Designing a minibinder against the methyltransferase RlmB

Our target is the 23S rRNA (guanosine-2'-O-)-methyltransferase RlmB, possibly just one domain of it: MPLLVVLDRITDVRNFGAIARTAECLGADAIVVPSRGSARINADAMKTSAGALNFLPICREPNLKDTLRFLKDSGLQIVACTEKAEKTLAENDLTGPIAILMGSEEDGISPEYMKFADTQALIPMAGQVESLNVSVAAAICLYEVVRQRG

Our starting design is a 74-residue minibinder: MKRNKNATPEEIQAAVVPLVFMSQLRATVEDSDTEEEVVAKFRERLARAPATPLEREFIRAAFAEYLEARRAAR

Backbone model:
Amino acid sequence: MPLLVVLDRITDVRNFGAIARTAECLGADAIVVPSRGSARINADAMKTSAGALNFLPICREPNLKDTLRFLKDSGLQIVACTEKAEKTLAENDLTGPIAILMGSEEDGISPEYMKFADTQALIPMAGQVESLNVSVAAAICLYEVVRQRG
Amino acid sequence: MKRNKNATPEEIQAAVVPLVFMSQLRATVEDSDTEEEVVAKFRERLARAPATPLEREFIRAAFAEYLEARRAAR
């Protein structure tokens, strides 16, 4: 069952490495990033990934809009993880072929990419801190997909 | 915009394979490469790919689109 992670404007190499580690461990097929405005694969990224970047394909896409369109046309559900969603992760059907779309901590997902989302989902939070680190948010989203697939 | 809901998981996986393949191929292509050199790189990589016949069809289609785009940009 296809599982992709699409990252918009994730530039911190340690966050990228942690996302790659989690994605590899949880059985994602690839990470997709724009060729510009994404984290470099350097020694810090490799270290924080615990070597996951040796196994998990990283697709640097020259036009992320065209890639999102291709994924959708191919049958993948584009799931945007955003605090602006009305439904939580668990309230959505995440059992099928999925590309999880994540944005920057500061600006979220670019509006031009949000248009491709079939599903918007939020992580329910109970505390005083208003946001999660993006690598932690990605891990929670990925785990909910894995949990629903059984 | 409409998601294709009729594809089987195997068909969807076979359609996603060219995404990874083409990303890896593009990383090896240089601006100075002739079209003949790009085709040679494609053939060599495809020959080694652990791909099903269906996946190979999708890879060839993706490469054809890439070549057309590259010709138009040059």

The site on the target combines nonpolar residues such as P2, L4, P57 and C59, a strand continuing through R60 and E61, and a helix that carries F70 and K72 and leads into a loop at G75. The binder meets it with its N-terminal loop and first helix. Nothing here has been made or tested; all structures and binding effects are computed. Each candidate is compared with the best design so far, the parent sequence.

We begin with N4→H and S23→A. The binder's N4 makes a backbone hydrogen bond with target K72 and touches D73, while its S23 rests on target C59 and hydrogen-bonds to the R60 backbone. This candidate is predicted to match the parent sequence, which we keep. H4 finds no steady partner, and A23 retains only the C59 contact. The serine's hydrogen bond may be dispensable when its replacement is small.

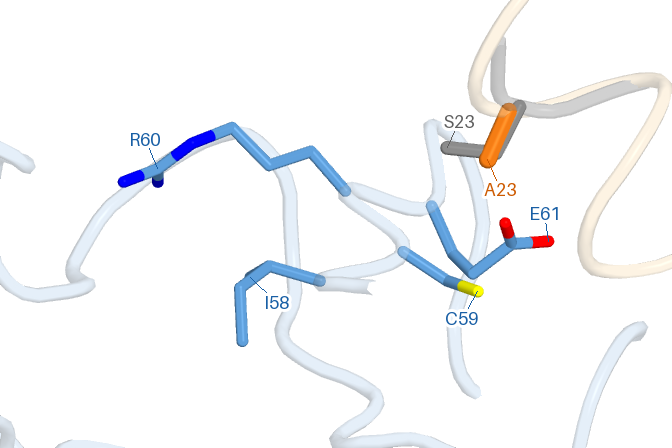
S23→A beside target C59, R60 and E61, with the old side chain gray, the new one orange and the target's residues blue. Dashes in these pictures mark polar contacts in a single prediction; the description keeps to bonds found in a majority of the models.

Next come S23→L and R26→Y. Besides the serine's contacts, this puts in play the binder arginine's hydrogen bond to the target R60 backbone, salt bridge with E61 and contact with P62. With these edits, predicted affinity falls. L23 reaches target C59, F70 and L71, but the pose shifts and Y26 only grazes the target. Extra nonpolar contact apparently cannot make up for the lost polar bonds.

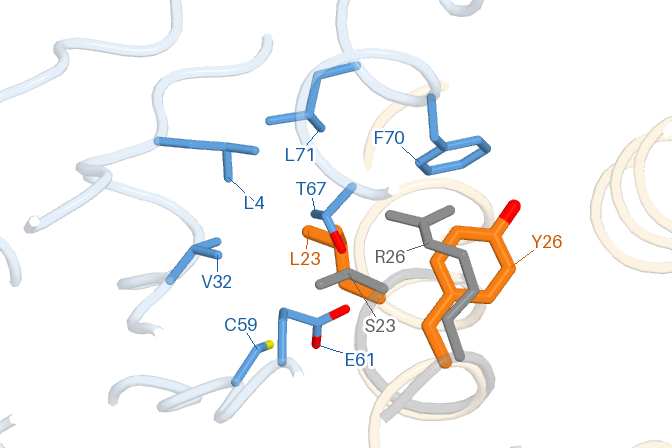
S23→L and R26→Y near target C59, E61 and F70, with the old binder laid onto the new pose.

Now take I12→V and A62→S. The binder's I12 lies against target P2, G75, L76 and P97; its A62, in the third helix, has no steady partner. This candidate outperforms the parent sequence in the modelling, so both edits carry forward. V12 keeps the same neighbors, and S62 makes no steady contact. The smaller valine may fit more comfortably, but the contacts don't explain the gain.

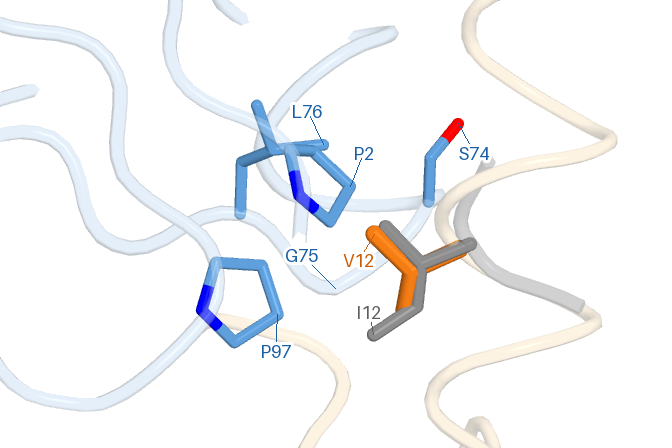
I12→V among target P2, G75, L76 and P97.

Consider A7→I and Q13→H. The binder's A7 brushes target S74, and its Q13 leans on target P2. The expected effect on affinity is detrimental. Both new side chains only skim the surface, while binder R3 loses its hold on target G75. Perhaps the branched isoleucine disturbs the loop, though either edit could be responsible.

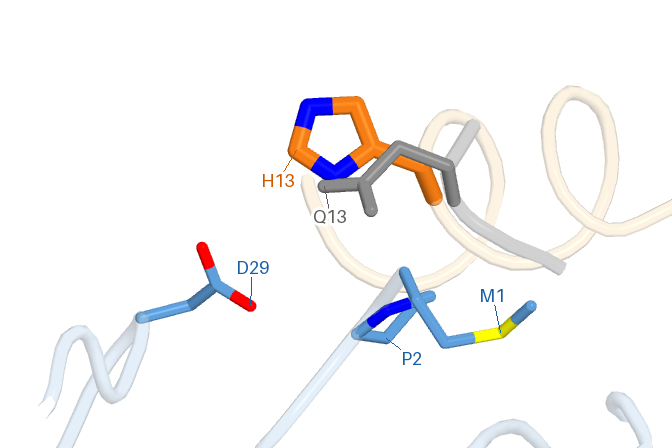
Q13→H near target M1, P2 and D29.

Then we have M1→Y and S23→Q. The binder's M1 touches target K72, K115 and F116, with a backbone hydrogen bond to K72, and its S23 sits at target C59 and R60. I'd call this pair a heavy loser for predicted binding. No reliable pose emerges, so there are no new contacts to read. Glutamine may be too long for the serine's place.

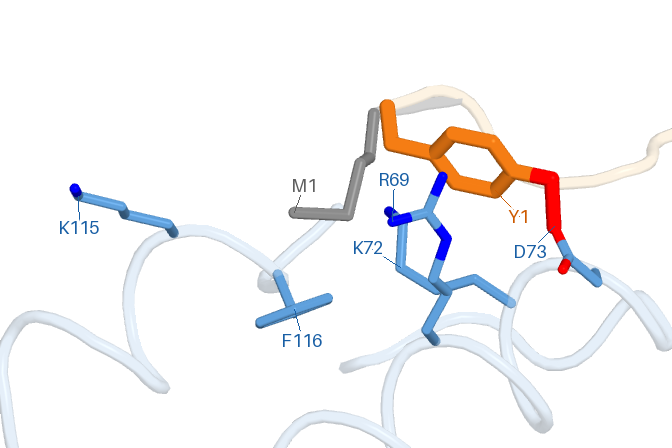
M1→Y near target K72, K115 and F116.

Another candidate pairs K2→M with S23→Y. The binder's K2 hardly reaches target K72, whereas its S23 lies against the target strand. It seems from the prediction that this variant binds far less strongly than the parent sequence. Again the pose is uncertain. Since the lysine contributes little contact, I suspect crowding by the tyrosine ring.

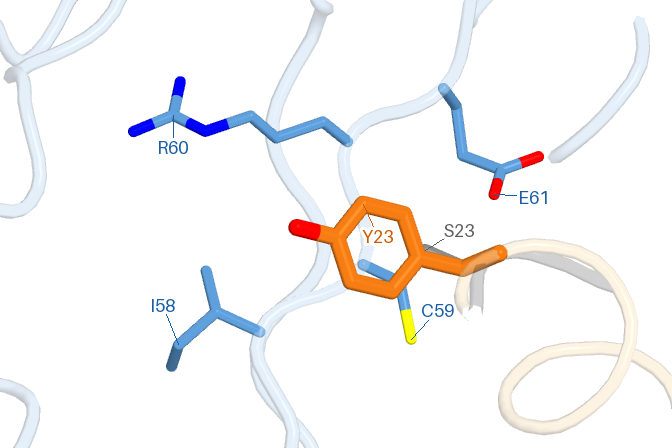
S23→Y beside target I58, C59, R60 and E61.

Turn to M1→Q and R26→M, which replace the binder's methionine at target K72 and F116 and its arginine at target R60, E61 and P62. This candidate is computed to underperform the parent sequence. Q1 keeps K72 and F116, touches R69 and hydrogen-bonds to D73, but M26 has no steady contact. Methionine offers length without charge, so the missing salt bridge is a plausible cost.

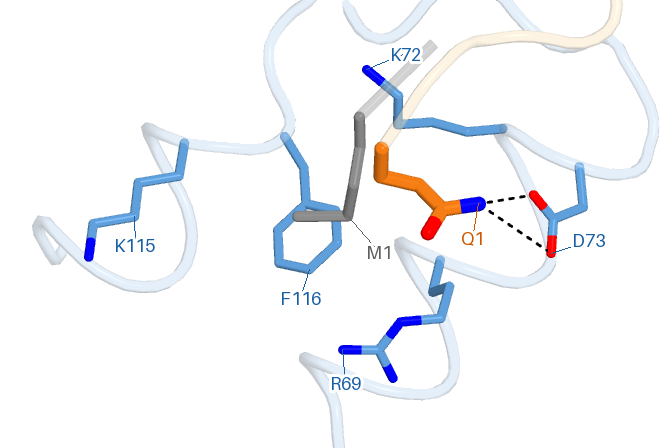
M1→Q among target R69, K72, D73 and F116.

Next are R3→T and Q13→M. The binder's R3 hydrogen-bonds to the target G75 backbone and lies along G75, L76, Q77 and D118; its Q13 touches target P2. With this pair introduced, modelled affinity drops. M13 contacts target P2 and D29, but T3 loses its grip, and binder N4 loses its hydrogen bonds. Threonine is probably too short to fasten the loop.

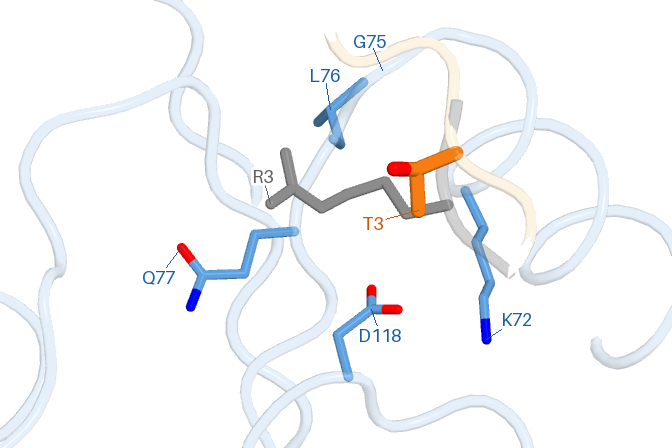
R3→T near target G75, L76, Q77 and D118.

Now consider P18→A in the binder's first helix and E65→R in its third. Neither old residue steadily touches the target. The binder bearing these edits is predicted to outperform the parent sequence by a wide margin, and takes its place. A18 still touches nothing and R65 only brushes target F70, but binder A15 now meets F70 and binder V16 meets target P2. Proline lacks the amide hydrogen that helices use for backbone bonding, so alanine may let this helix seat better. We can't separate that from the charge reversal at 65.

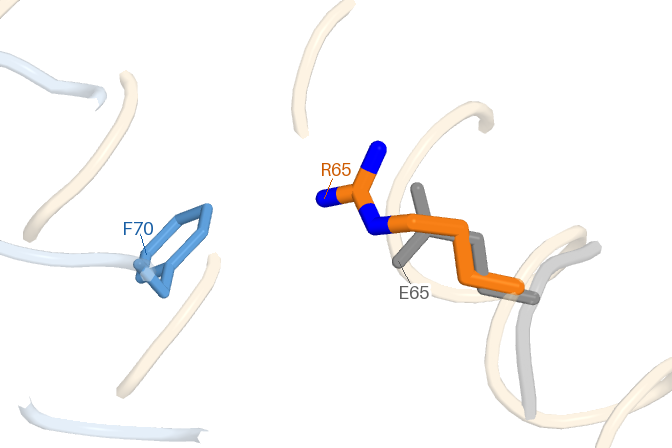
E65→R near target F70.

From this new parent sequence we try L19→N and S23→R. The binder's L19 loosely borders a largely nonpolar target patch including V32, C59, F70 and L71, and its S23 holds target C59 and R60. The predicted effect on affinity is strongly detrimental. The candidate has no dependable pose. A polar amide facing that patch and a long, charged residue replacing serine could each be to blame.

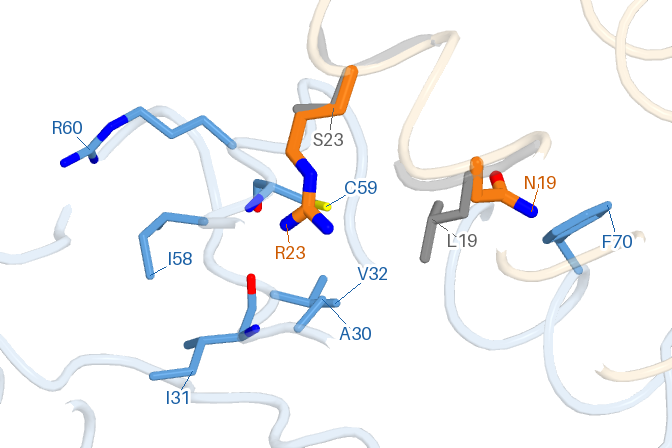
L19→N and S23→R near target V32, C59, R60 and F70, with the variant laid onto the earlier design's pose.

Take V20→T with R26→H. The binder's V20 rests on target P57 and C59, and its R26 pairs with target E61. I'd call this a loser for computed binding. T20, shaped much like valine, keeps both neighbors, while H26 makes no steady contact. Histidine is shorter than arginine and mostly uncharged, which likely makes it a poor partner for glutamate.

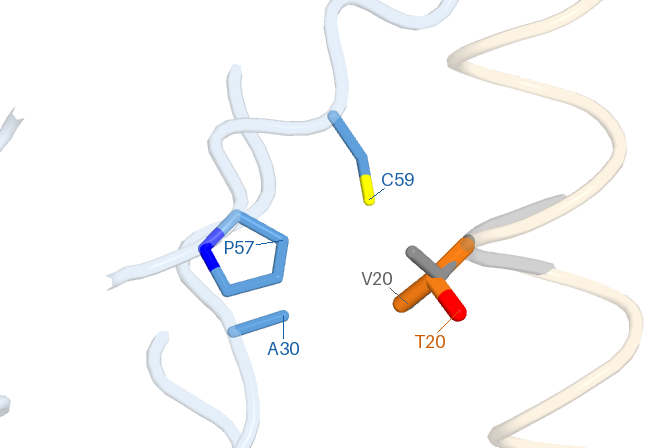
V20→T near target A30, P57 and C59.

We move to A15→M and S23→L. The binder's A15 sits against target F70, and its S23 against the target strand at C59 and R60. This variant appears, in the model, to bind far less strongly than the parent sequence. The pose changes: L23 again reaches target C59, F70 and L71, and M15 has no steady partner. Both poses with leucine here have moved, suggesting that the original arrangement lacks room for it.

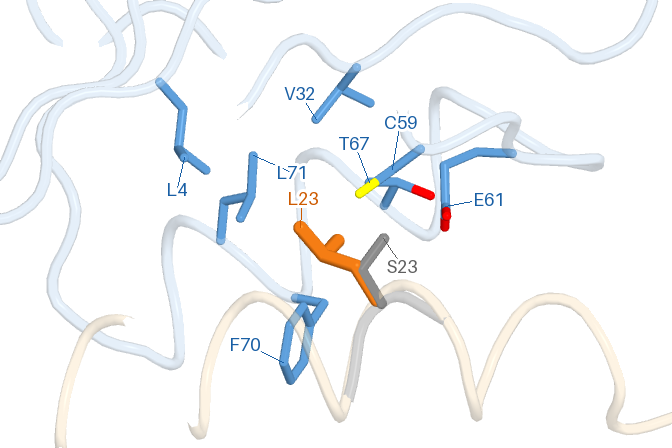
S23→L near target C59, F70 and L71, with the old binder laid onto the new pose.

Here is A7→L with R26→W. The binder's A7 lightly touches target S74 and G75, and its R26 engages target R60, E61 and P62. This candidate is predicted to fall far short of the parent sequence. L7 settles on target S74, but W26 finds no steady hold, and binder M1 and R3 lose hydrogen bonds. Both ends of the interface seem to loosen, perhaps one through each edit.

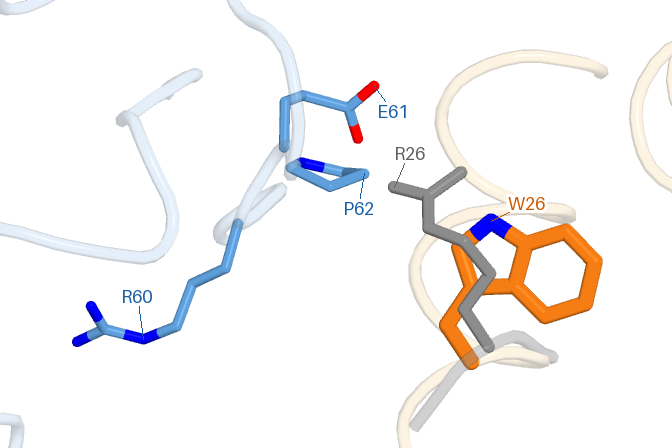
R26→W near target R60, E61 and P62.

Next, V20→L and R26→I alter the binder's valine on target P57 and C59 and its arginine at target E61. With these in place, expected affinity declines. L20 keeps only P57, I26 has no steady contact, and binder V16 leaves target L4 and L76. Leucine may nudge the helix away, while isoleucine cannot supply the arginine's polar bonds.

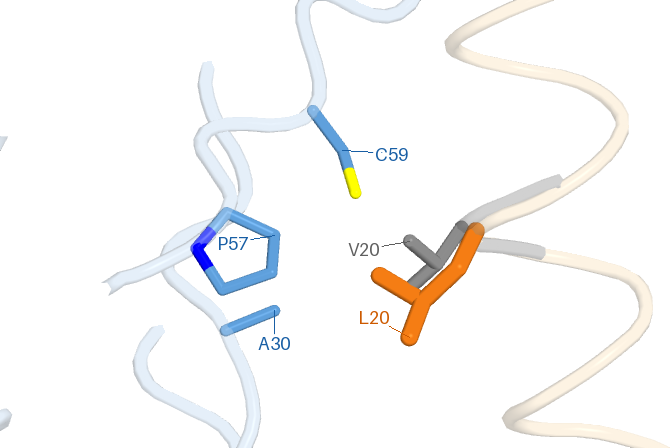
V20→L near target A30, P57 and C59.

Now we try R3→L and L19→F. The binder's R3 lies along the target's G75 loop, and its L19 loosely faces the patch around target C59 and F70. The binder bearing them underperforms the parent sequence in the prediction. F19 makes firmer contact with target V32, C59, E61, T67 and F70, but L3 disengages, and binder M1 and N4 lose their backbone bonds to target K72. The released loop may mask any benefit from the ring.

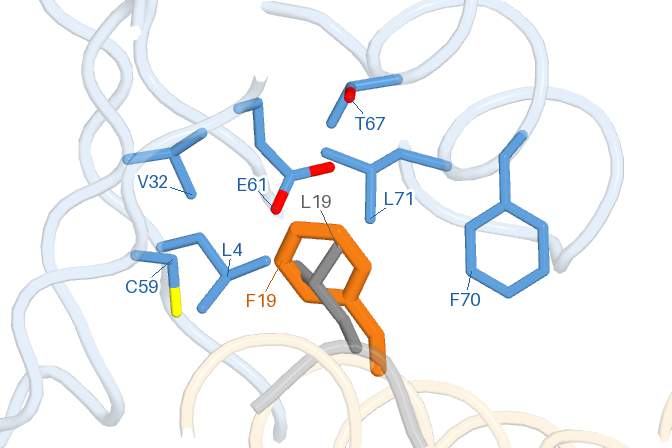
L19→F among target V32, C59, E61, T67 and F70.

Consider R26→P and S62→N. The binder's R26 bonds to target R60 and E61, and its S62 just reaches target F70. The modelled effect on affinity is unfavorable. N62 rests more firmly on F70, but P26 makes no steady contact. Proline removes the charge and may also distort the helix.

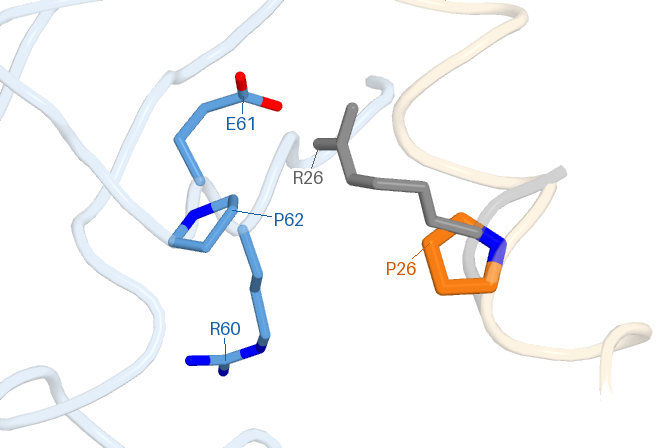
R26→P near target R60, E61 and P62.

Then come R3→L and R65→A. The binder's R3 holds target G75 and its neighbors, while its R65 skims target F70. I'd call this pair a loser for predicted binding. Neither new residue has a steady contact, and binder M1 and N4 again lose their bonds to target K72. The repetition suggests that R3 supports the whole loop, and leaves the worth of R65 unresolved.

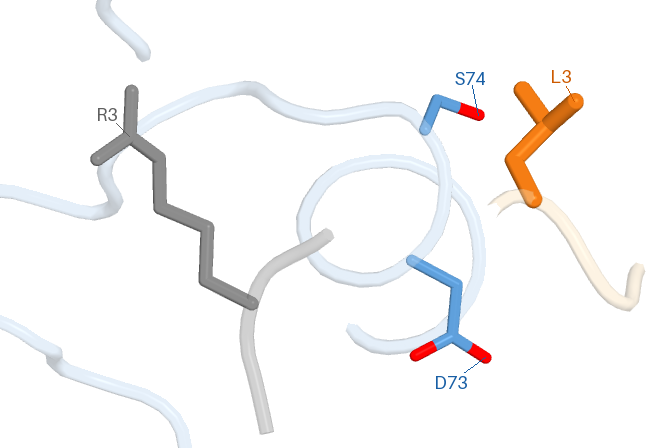
R3→L near target D73 and S74, with the old binder laid onto the new pose.

The best design overall carries I12→V, P18→A, A62→S and E65→R. It has a confidently modelled interface and is predicted to bind far better than the starting design: MKRNKNATPEEVQAAVVALVFMSQLRATVEDSDTEEEVVAKFRERLARAPATPLEREFIRASFARYLEARRAAR

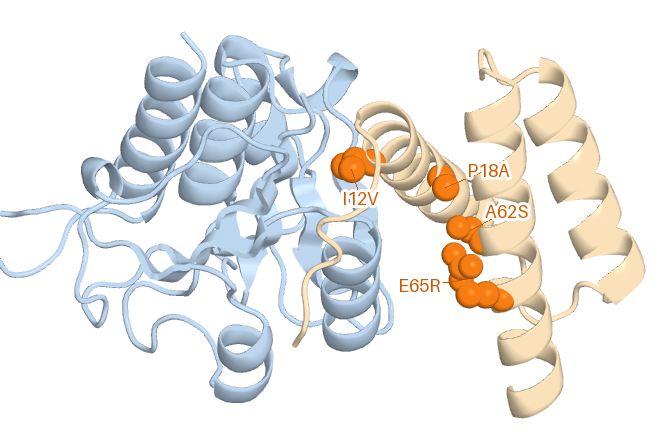
The final complex, with the target pale blue, the binder pale orange and the side chains that differ from the start as orange spheres.

So what does this target want? The predictions favor an arginine at each end of the binder's interface: R3 along target G75, L76, Q77 and D118, apparently steadying the backbone bonds to K72, and R26 bonding to target R60 and E61. Every candidate that replaces either fares worse, though always with a second edit present.

Between them, the predictions favor compact nonpolar side chains: binder V12 and V16 at target P2 and L76, A15 at target F70, and V20 at target P57 and C59. Binder position 23 should stay small, serine or perhaps alanine, and position 19 probably nonpolar. The largest predicted gain comes with alanine at 18 and arginine at 65 together, although neither has much direct contact. Avoid bulk at 23, proline within the first helix, and trading either end's arginine for nonpolar contact.